# Mutating a minibinder against a response regulatory domain

The surface this binder covers has two sides. One is a helix mixing charged and hydrophobic side chains, and the other is a set of loops leading into a second helix. It belongs to a response regulatory domain-containing protein from Bacteria candidate phyla, and the 66-residue, three-helix binder meets it mainly with helix 3. All structures and outcomes here are computed, not measured.

Target sequence: MPTGDGKGRRILVVDDEADIVNLLVEILTREGHQADTAPNGAAALTLVEGREYDLILCDLRMPVLDGPGFYRELQQRRPELVRRLVFITGDALSSSMAAFLSEAARPRLPKPFSVPEIREIVARALSEGQAEPS

Starting binder: QTMFDKFKKFAEEAKKNGDLEFDEESVDKLIDEFFKKYYKKKKKKISSKAKRVMKKFFAYELEQLN

In silico complex, binder last:
């Protein structure tokens, strides 16, 4: 029986821009994945406590709890999920955001992204996030 | 039913009517026309950040019709 045939992974999209969220959901569902959404890091934390995610796509700038804040909370509460985190970045990064991205060392995808770019980073991140520790 | 379904239909109608040219300027104009129509009906505005991302997506969609 083929594993994952016709079935995808569960992906969390964390971004306060509804149009971007809707676009990401469209792309992910076309690839056969299920997508949950959160408008900020605090809502995302609630979701990851109640459900397993194979990948988390997270924006940097959000109200309530931003990307770096979400990352730090995730490190404390669910450190195993940090390897499943990919950041979506804006077209202009402050020095503090650039330093954060460098220190976190997670994959990132700048906006505006193309369909092939999002497909590739998602596929790569899903493969890496499922690697067993040994 | 989704915005993306509506764009696909809009683009296919433009192609069928001979109104779709695939040069960069024509593609950009068609996408802007769709945005005006869609967001006027929704009575909201798209942020410039979201518009840039969406334009790349819609340009990709149009390329699939070429």
């Amino acid at each position: 029986m083929p594993t994952g045939d016709g079935k995808g992974r569960r992906i969390l999209v964390v971004d306060d821009e509804a149009d971007i969220v809707n676009l990401l959901v469209e792309i992910l569902t076309r690839e056969g994945h299920q997508a949950d959404t959160a408008p900020n890091g605090a809502a995302a934390l609630t979701l990851v406590e109640g459900r397993e995610y194979d990948l988390i796509l997270c924006d940097l700038r959000m109200p309530v709890l931003d990307g770096p804040g979400f990352y730090r909370e995730l490190q404390q509460r669910r450190p195993e999920l940090v390897r499943r985190l990919v950041f979506i970045t804006g077209d202009a990064l402050s020095s503090s955001m650039a330093a954060f991205l460098s220190e976190a060392a997670r994959p990132r995808l700048p906006k505006p992204f193309s369909v092939p770019e999002i497909r590739e980073i998602v596929a790569r991140a899903l493969s890496e996030g499922q690697a067993e520790p040994s | 039913q989704t915005m993306f379904d509506k764009f696909k239909k809009f683009a296919e109608e433009a192609k069928k009517n001979g109104d779709l040219e695939f040069d960069e300027e024509s593609v950009d104009k068609l996408i802007d026309e769709f945005f005006k129509k869609y967001y006027k009906k929704k009575k909201k505005k798209i942020s410039s950040k979201a518009k840039r991302v969406m334009k790349k997506f819609f340009a990709y969609e149009l390329e699939q019709l070429n």

Each variant is made from and compared with the running best, initially the starting binder. Residues belong to the binder unless marked as the target's.

## S47K, V53K and M54W

What do two lysines and a tryptophan do in and just before helix 3?

Result: Predicted binding is much weaker. S47 hydrogen-bonds to target E17, V53 rests against target K111, P112 and F113, and M54 touches target L23. The variant has no reliable pose, so its new contacts are unknown.

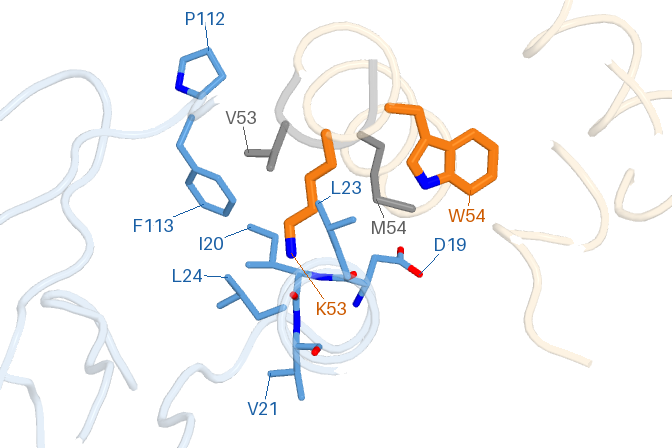
V53K and M54W overlaid on the earlier pose, with old side chains gray, new ones orange, and target residues including L23, P112 and F113 blue. Here and below, any dashes link polar atoms that lie close in one sampled model; the text follows the consensus of the predictions, so the two can differ.

## F4N, F57W and Y60I

What happens when three aromatics in helices 1 and 3 change?

Result: This is expected to be a far weaker binder. F4 and F57 share target L23, while Y60 covers target V115 and P116. Reshaping all three may spoil that packing, and no convincing complex emerges.

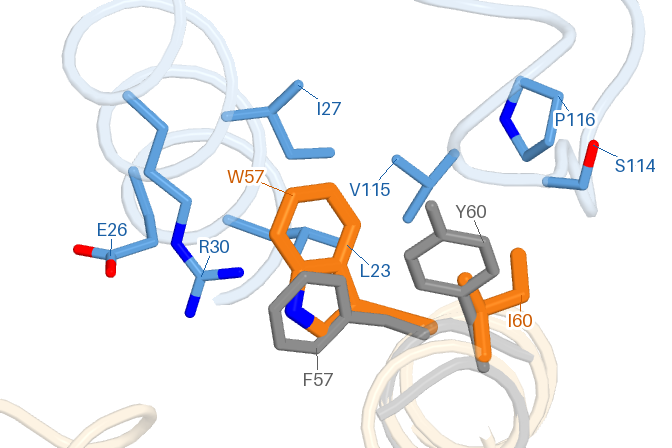
F57W and Y60I overlaid on the earlier pose, near target L23, I27 and V115.

## F4Q, V53L and Y60R

How does leucine in helix 3 fare alongside two polar replacements?

Result: The mutations are predicted to impair binding severely. The variant cannot be placed with confidence. Leucine keeps position 53 hydrophobic, but the rings lying against target L23 (F4) and P116 (Y60) are gone.

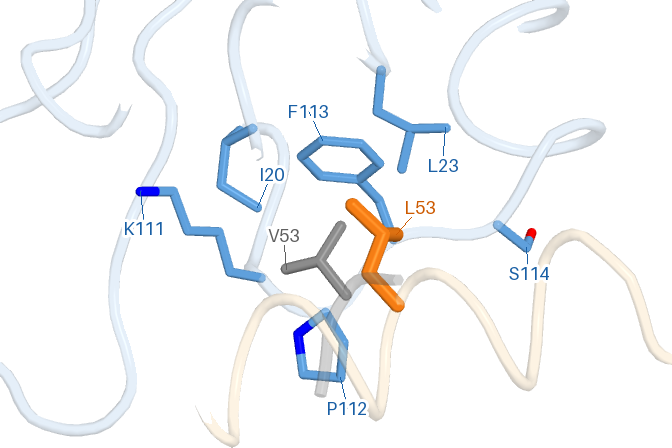
V53L near target I20, K111, P112 and F113.

## S47T, V53S and M54K

What about threonine in the loop, with serine and lysine in helix 3?

Result: The variant is predicted to bind better and becomes the running best. T47 keeps the hydrogen bond to target E17 and adds packing. S53 gives up valine's contact with target K111 but hydrogen-bonds to the backbone of target F113. K54 touches target L23 as methionine does, adding a salt bridge to target D19 and a hydrogen bond to target N22.

Lysine's greasy stem and charged tip plausibly suit this mixed patch, though the three mutations cannot be credited separately.

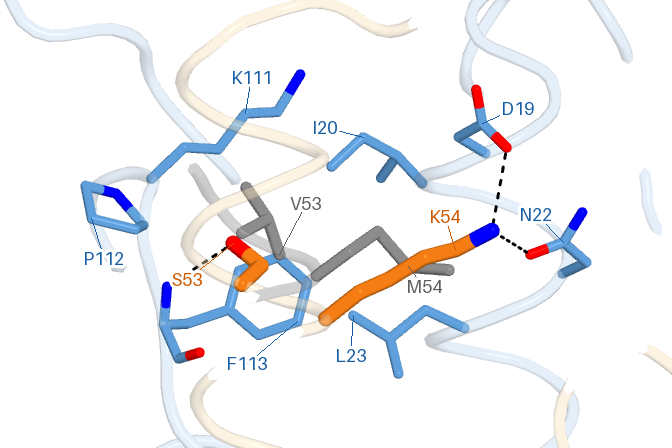
V53S and M54K near target D19, N22, L23 and F113.

## K15A, I46V and K49E

What follows from trimming two side chains and reversing a charge in helix 3?

Result: Predicted binding is far weaker. In the running best, K49 forms a salt bridge with target D91. E49 pairs with target K111 instead, but sits near the target's acidic E17 and D91, suggesting repulsion. V46 still touches target D19, and position 15 stays off the interface. Y39 and K54 each lose a hydrogen bond.

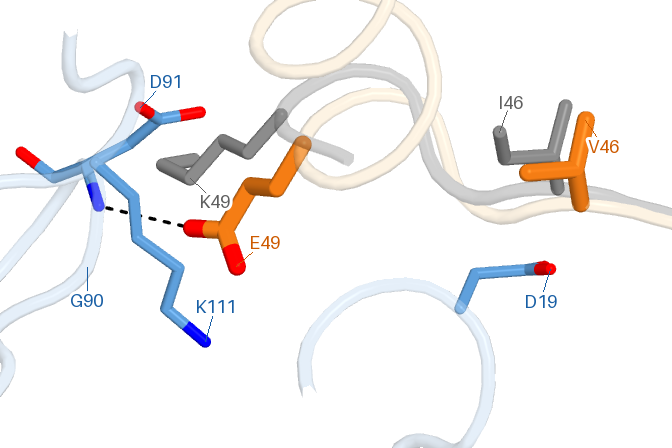
K49E and I46V near target D19, D91 and K111.

## Y39V, A50V and Y60F

How do more hydrophobic residues fare in helices 2 and 3?

Result: They are predicted to be very harmful, leaving no dependable pose. Both tyrosine hydroxyls disappear, probably costing the hydrogen bonds to target D19 and R119. Valine may also crowd target I20, where A50 fits.

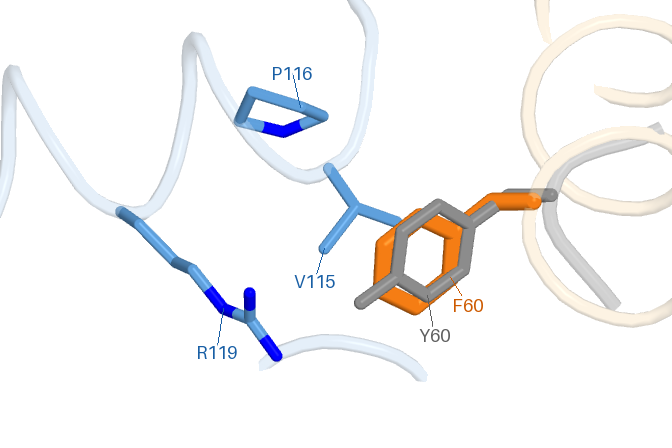
Y60F near target V115, P116 and R119.

## R52E, F57D, Y60K and E61P

What if helix 3 takes three different charged residues and a proline?

Result: The variant is predicted to bind much worse. Its placement is uncertain, but the mutations remove the salt-bridge partners of target D91 (R52) and R30 (E61), plus two packing rings. Proline also tends to disrupt helices.

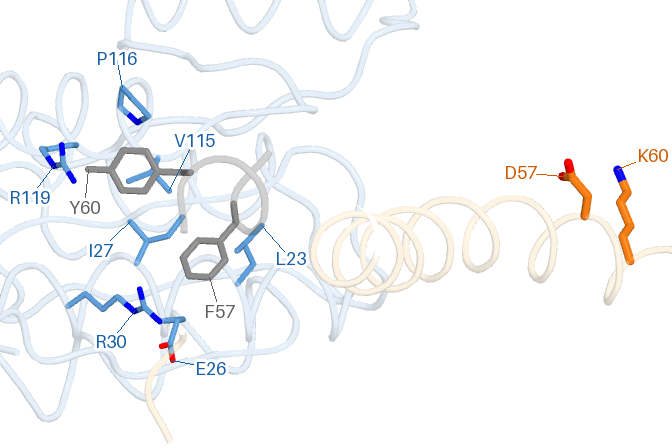
F57D and Y60K overlaid on the earlier pose, near target I27, V115 and R119.

## I46K, S53E and Y60R

What do added charges do in the loop and helix 3?

Result: A much weaker binder is expected, with no settled pose. I46 normally leans on target D19, and Y60 on target V115 and P116. Glutamate may fit poorly where the small S53 meets the backbone of target F113.

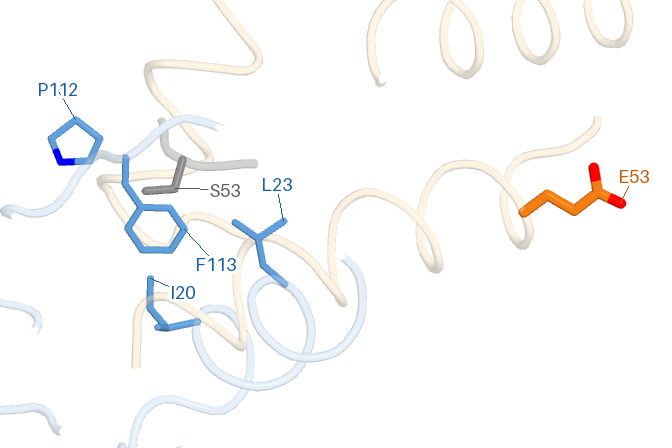
S53E overlaid on the earlier pose, near target P112 and F113.

## F4H, K49Q, R52M and S53R

How does histidine in helix 1 combine with relocated positive charge in helix 3?

Result: The combination is predicted to impair binding greatly. K49 and R52 both pair with target D91, and their neutral replacements cannot form those salt bridges. Arginine also needs more room than S53, though no trustworthy pose shows where it goes.

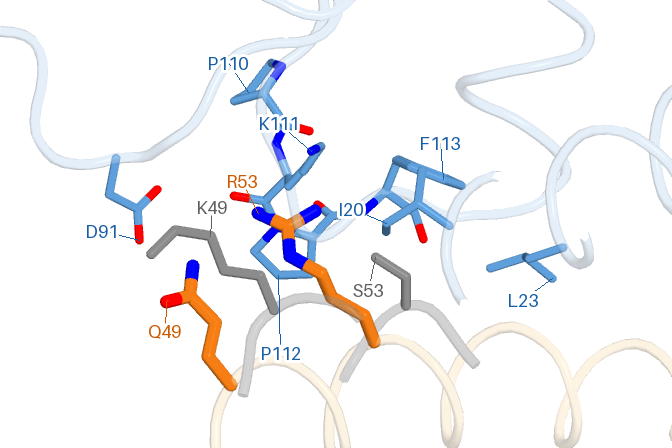
S53R and K49Q overlaid on the earlier pose, near target D91, K111 and F113.

## K44A, A50E, F57L and Y60N

What comes of a loop alanine and three mutations along helix 3?

Result: Predicted binding is much weaker, and the geometry is unresolved. K44's salt bridge to target D19 goes, as do both rings on target V115. Glutamate also brings charge to a position facing the target's hydrophobic I20.

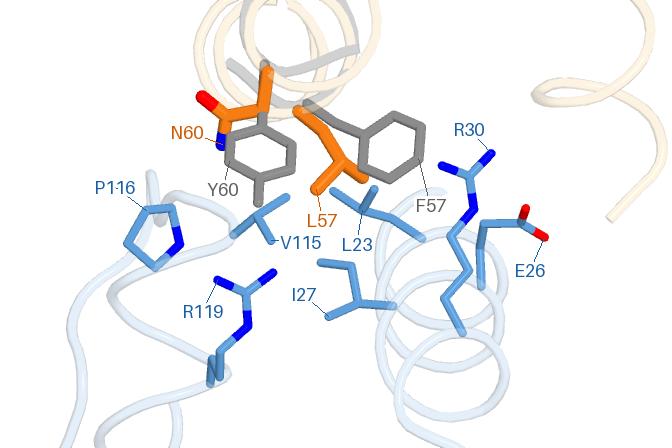
F57L and Y60N overlaid on the earlier pose, near target L23, V115 and R119.

## F4Q, Y39K, I46N and K49H

What if all three helices and a loop change together?

Result: This set is predicted to be very harmful. It replaces F4 against target L23, Y39 and I46 at target D19, and K49 at target D91. Without a reliable pose, the contacts cannot say which matters most.

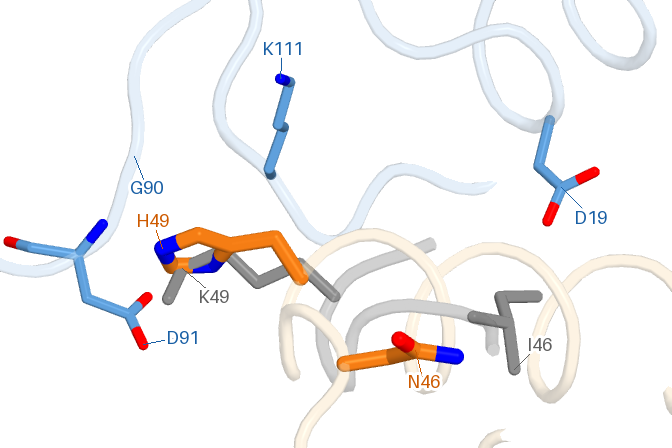
K49H and I46N near target D19, D91 and K111.

## F4Q, K44A, A50V and R52K

How do two conservative helix 3 swaps fare with glutamine and alanine elsewhere?

Result: The variant is predicted to bind far worse and finds no clear placement. Position 52, partner to target D91, stays positive, and position 50, facing target I20, stays hydrophobic. Their shapes change, however, while F4's ring and K44's charge disappear.

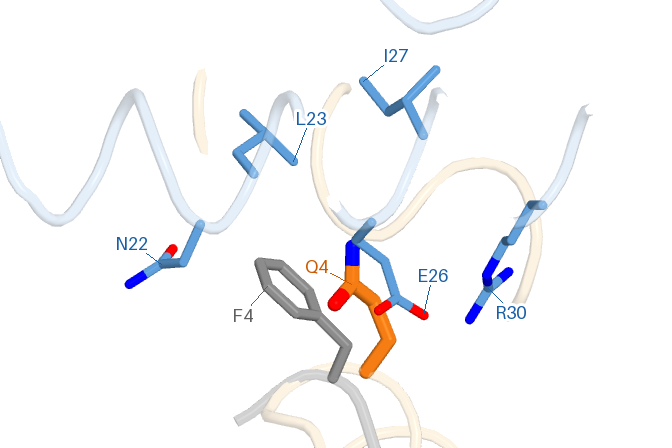
F4Q overlaid on the earlier pose, near target N22, L23 and E26.

## S53Y, K54V and K56V

What do a tyrosine and two valines do midway along helix 3?

Result: They are predicted to impair binding sharply. Y53 reaches target I20, K111 and P112 but lacks serine's backbone hydrogen bond. V54 only grazes target L23, losing lysine's links to target D19 and N22. V56 preserves the packing on target P112 and S114, while T47 lets go of target E17.

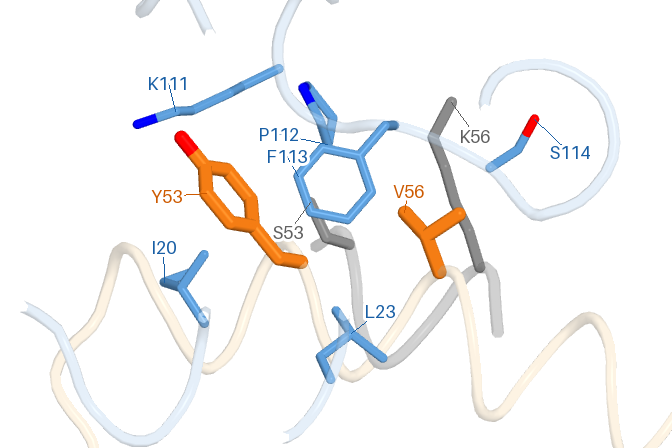
S53Y and K56V near target I20, P112 and S114.

## K49E, A50S and F57A

How does helix 3 respond to glutamate, serine and alanine?

Result: This is expected to be a much weaker binder. F57 spans target L23, E26, I27, R30 and V115, whereas alanine merely brushes target L23 and V115. E49 again lies near the target's acids. New hydrogen bonds, including one from S50 to target E17, apparently cannot compensate.

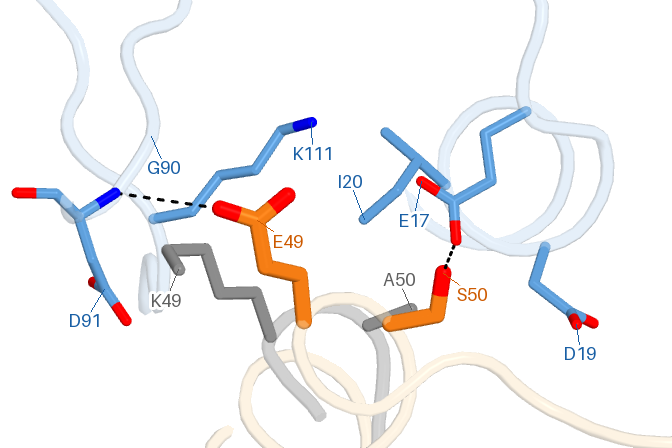
K49E and A50S near target E17, I20, D91 and K111.

## R52E, K54R, K56L and Y60L

What about rearranging helix 3's charges and adding two leucines?

Result: Predicted binding is far weaker, with no firm pose. E52 may repel target D91, which R52 attracts, and L60 lacks tyrosine's hydroxyl for target R119. Whether R54 and L56 keep the lysines' contacts is unknown.

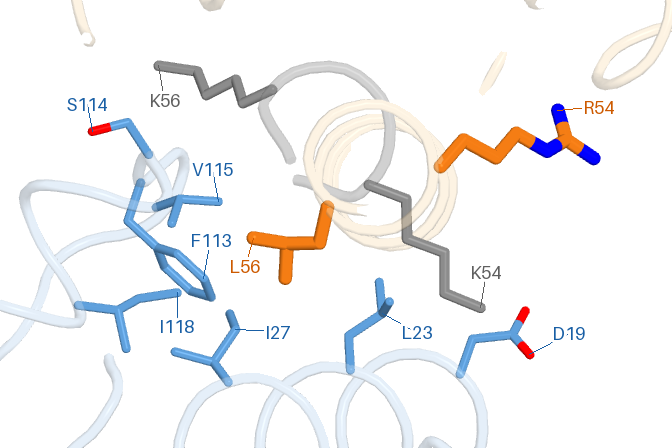
K54R and K56L near target D19, L23 and S114.

## K15I, K36E and K49I

What happens when each helix gives up a lysine?

Result: The mutations are predicted to improve binding, and this becomes the running best. I49 keeps lysine's packing against target G90, D91 and K111 without its salt bridge, suggesting that charge is dispensable here. Positions 15 and 36 make no lasting target contact before or after, so the contacts do not explain the gain.

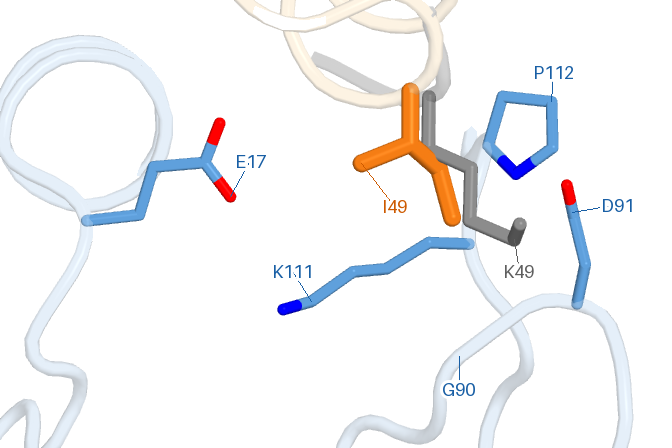
K49I near target G90, D91 and K111.

## R52K, Y60M and E61L

How do lysine, methionine and leucine fare along helix 3?

Result: The variant is predicted to bind much worse, and its pose is uncertain. L61 cannot replace the salt bridge to target R30, and M60 is a poor substitute for tyrosine's hydrogen bond to target R119. K52 keeps the charge suited to target D91 but has less reach.

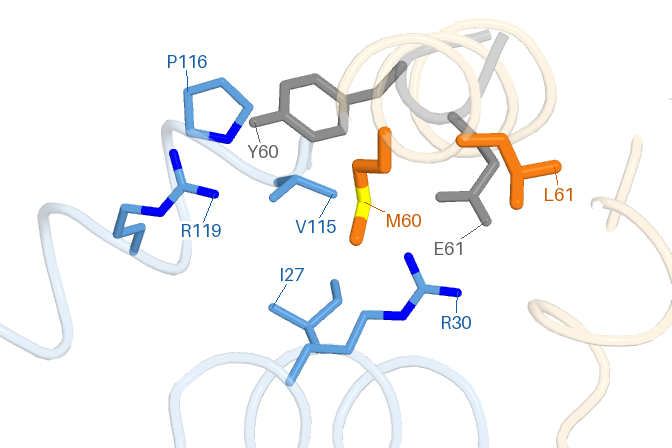
Y60M and E61L overlaid on the earlier pose, near target R30, P116 and R119.

## F10K, F35L and F57Y

What if each helix gives up a phenylalanine?

Result: A far weaker binder is expected. The pose changes: position 57 loses its steady target contacts, and L35 newly meets target L23 and F113. Position 10 stays off the interface, so lysine there might act by disturbing the binder's own fold.

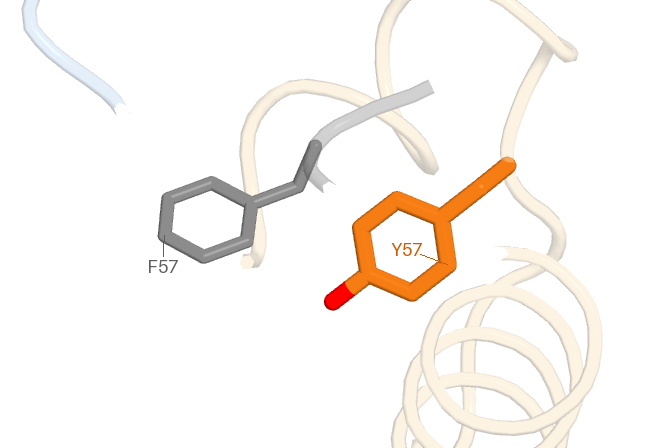
F57Y with the old binder overlaid on the new pose and no target residues drawn.

## K8R, F35L, K43G and F57Y

How do F35L and F57Y fare with arginine in helix 1 and glycine in the loop?

Result: Predicted binding is stronger, making this the running best. Y57 keeps most of phenylalanine's packing and adds hydrogen bonds to target E26 and R30. Unlike K8, R8 forms a salt bridge with target E26, although it also approaches the positive target R30. D5 no longer sits near the like-charged target E26, and positions 35 and 43 remain off the interface.

F35L and F57Y appear in the previous variant too, so the opposite outcomes point to their accompanying mutations.

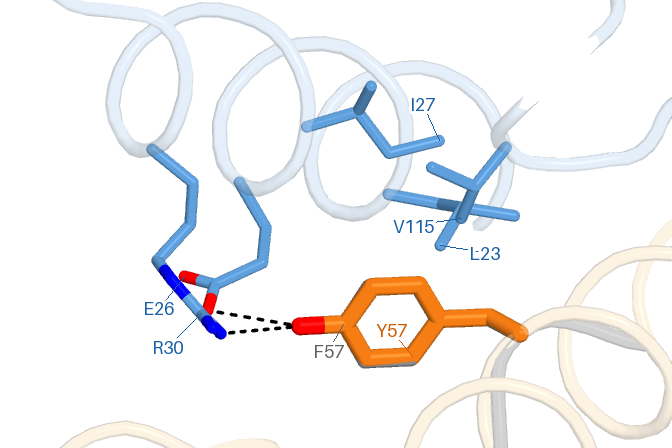
F57Y near target L23, E26, I27, R30 and V115.

## The resulting design

The overall best carries K8R, K15I, F35L, K36E, K43G, S47T, K49I, V53S, M54K and F57Y. It is predicted to bind far better than the starting binder, with a confidently modelled interface.

Final sequence: QTMFDKFRKFAEEAIKNGDLEFDEESVDKLIDEFLEKYYKKKGKKITSIAKRSKKKYFAYELEQLN

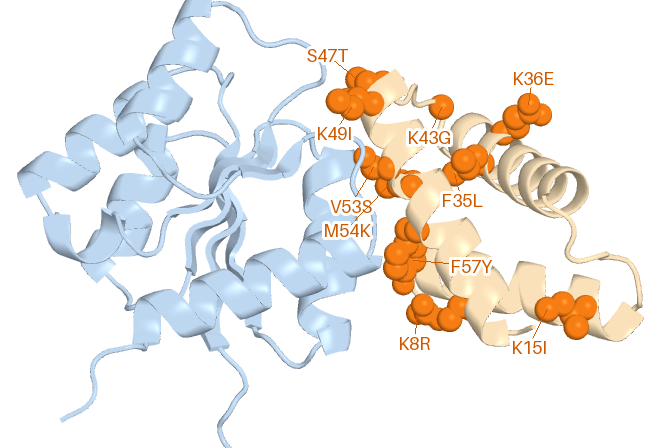
The whole final complex, with the target pale blue, the binder pale orange and side chains that differ from the start as orange spheres.

## What this target wants

Every variant combines mutations, so preferences at single positions are inferences. The predictions favor aromatic rings over the target's hydrophobic patch: F4 on target L23, Y57 across target L23, I27 and V115, and Y60 on target V115 and P116. Both tyrosines also hydrogen-bond to charged target neighbours.

Earlier in helix 3, they favor small residues at 50 and 53, against target I20, P112 and F113, and a side chain that packs at 49, such as isoleucine.

Around the edge, they favor complementary polar partners: T47 for target E17, Y39 and K54 for target D19, R8 for target E26, E61 for target R30, and R52 for target D91.

The predictions argue against removing the rings at 4, 57 or 60, placing acids at 49 or 52 beside target D91, and putting bulky side chains at 53.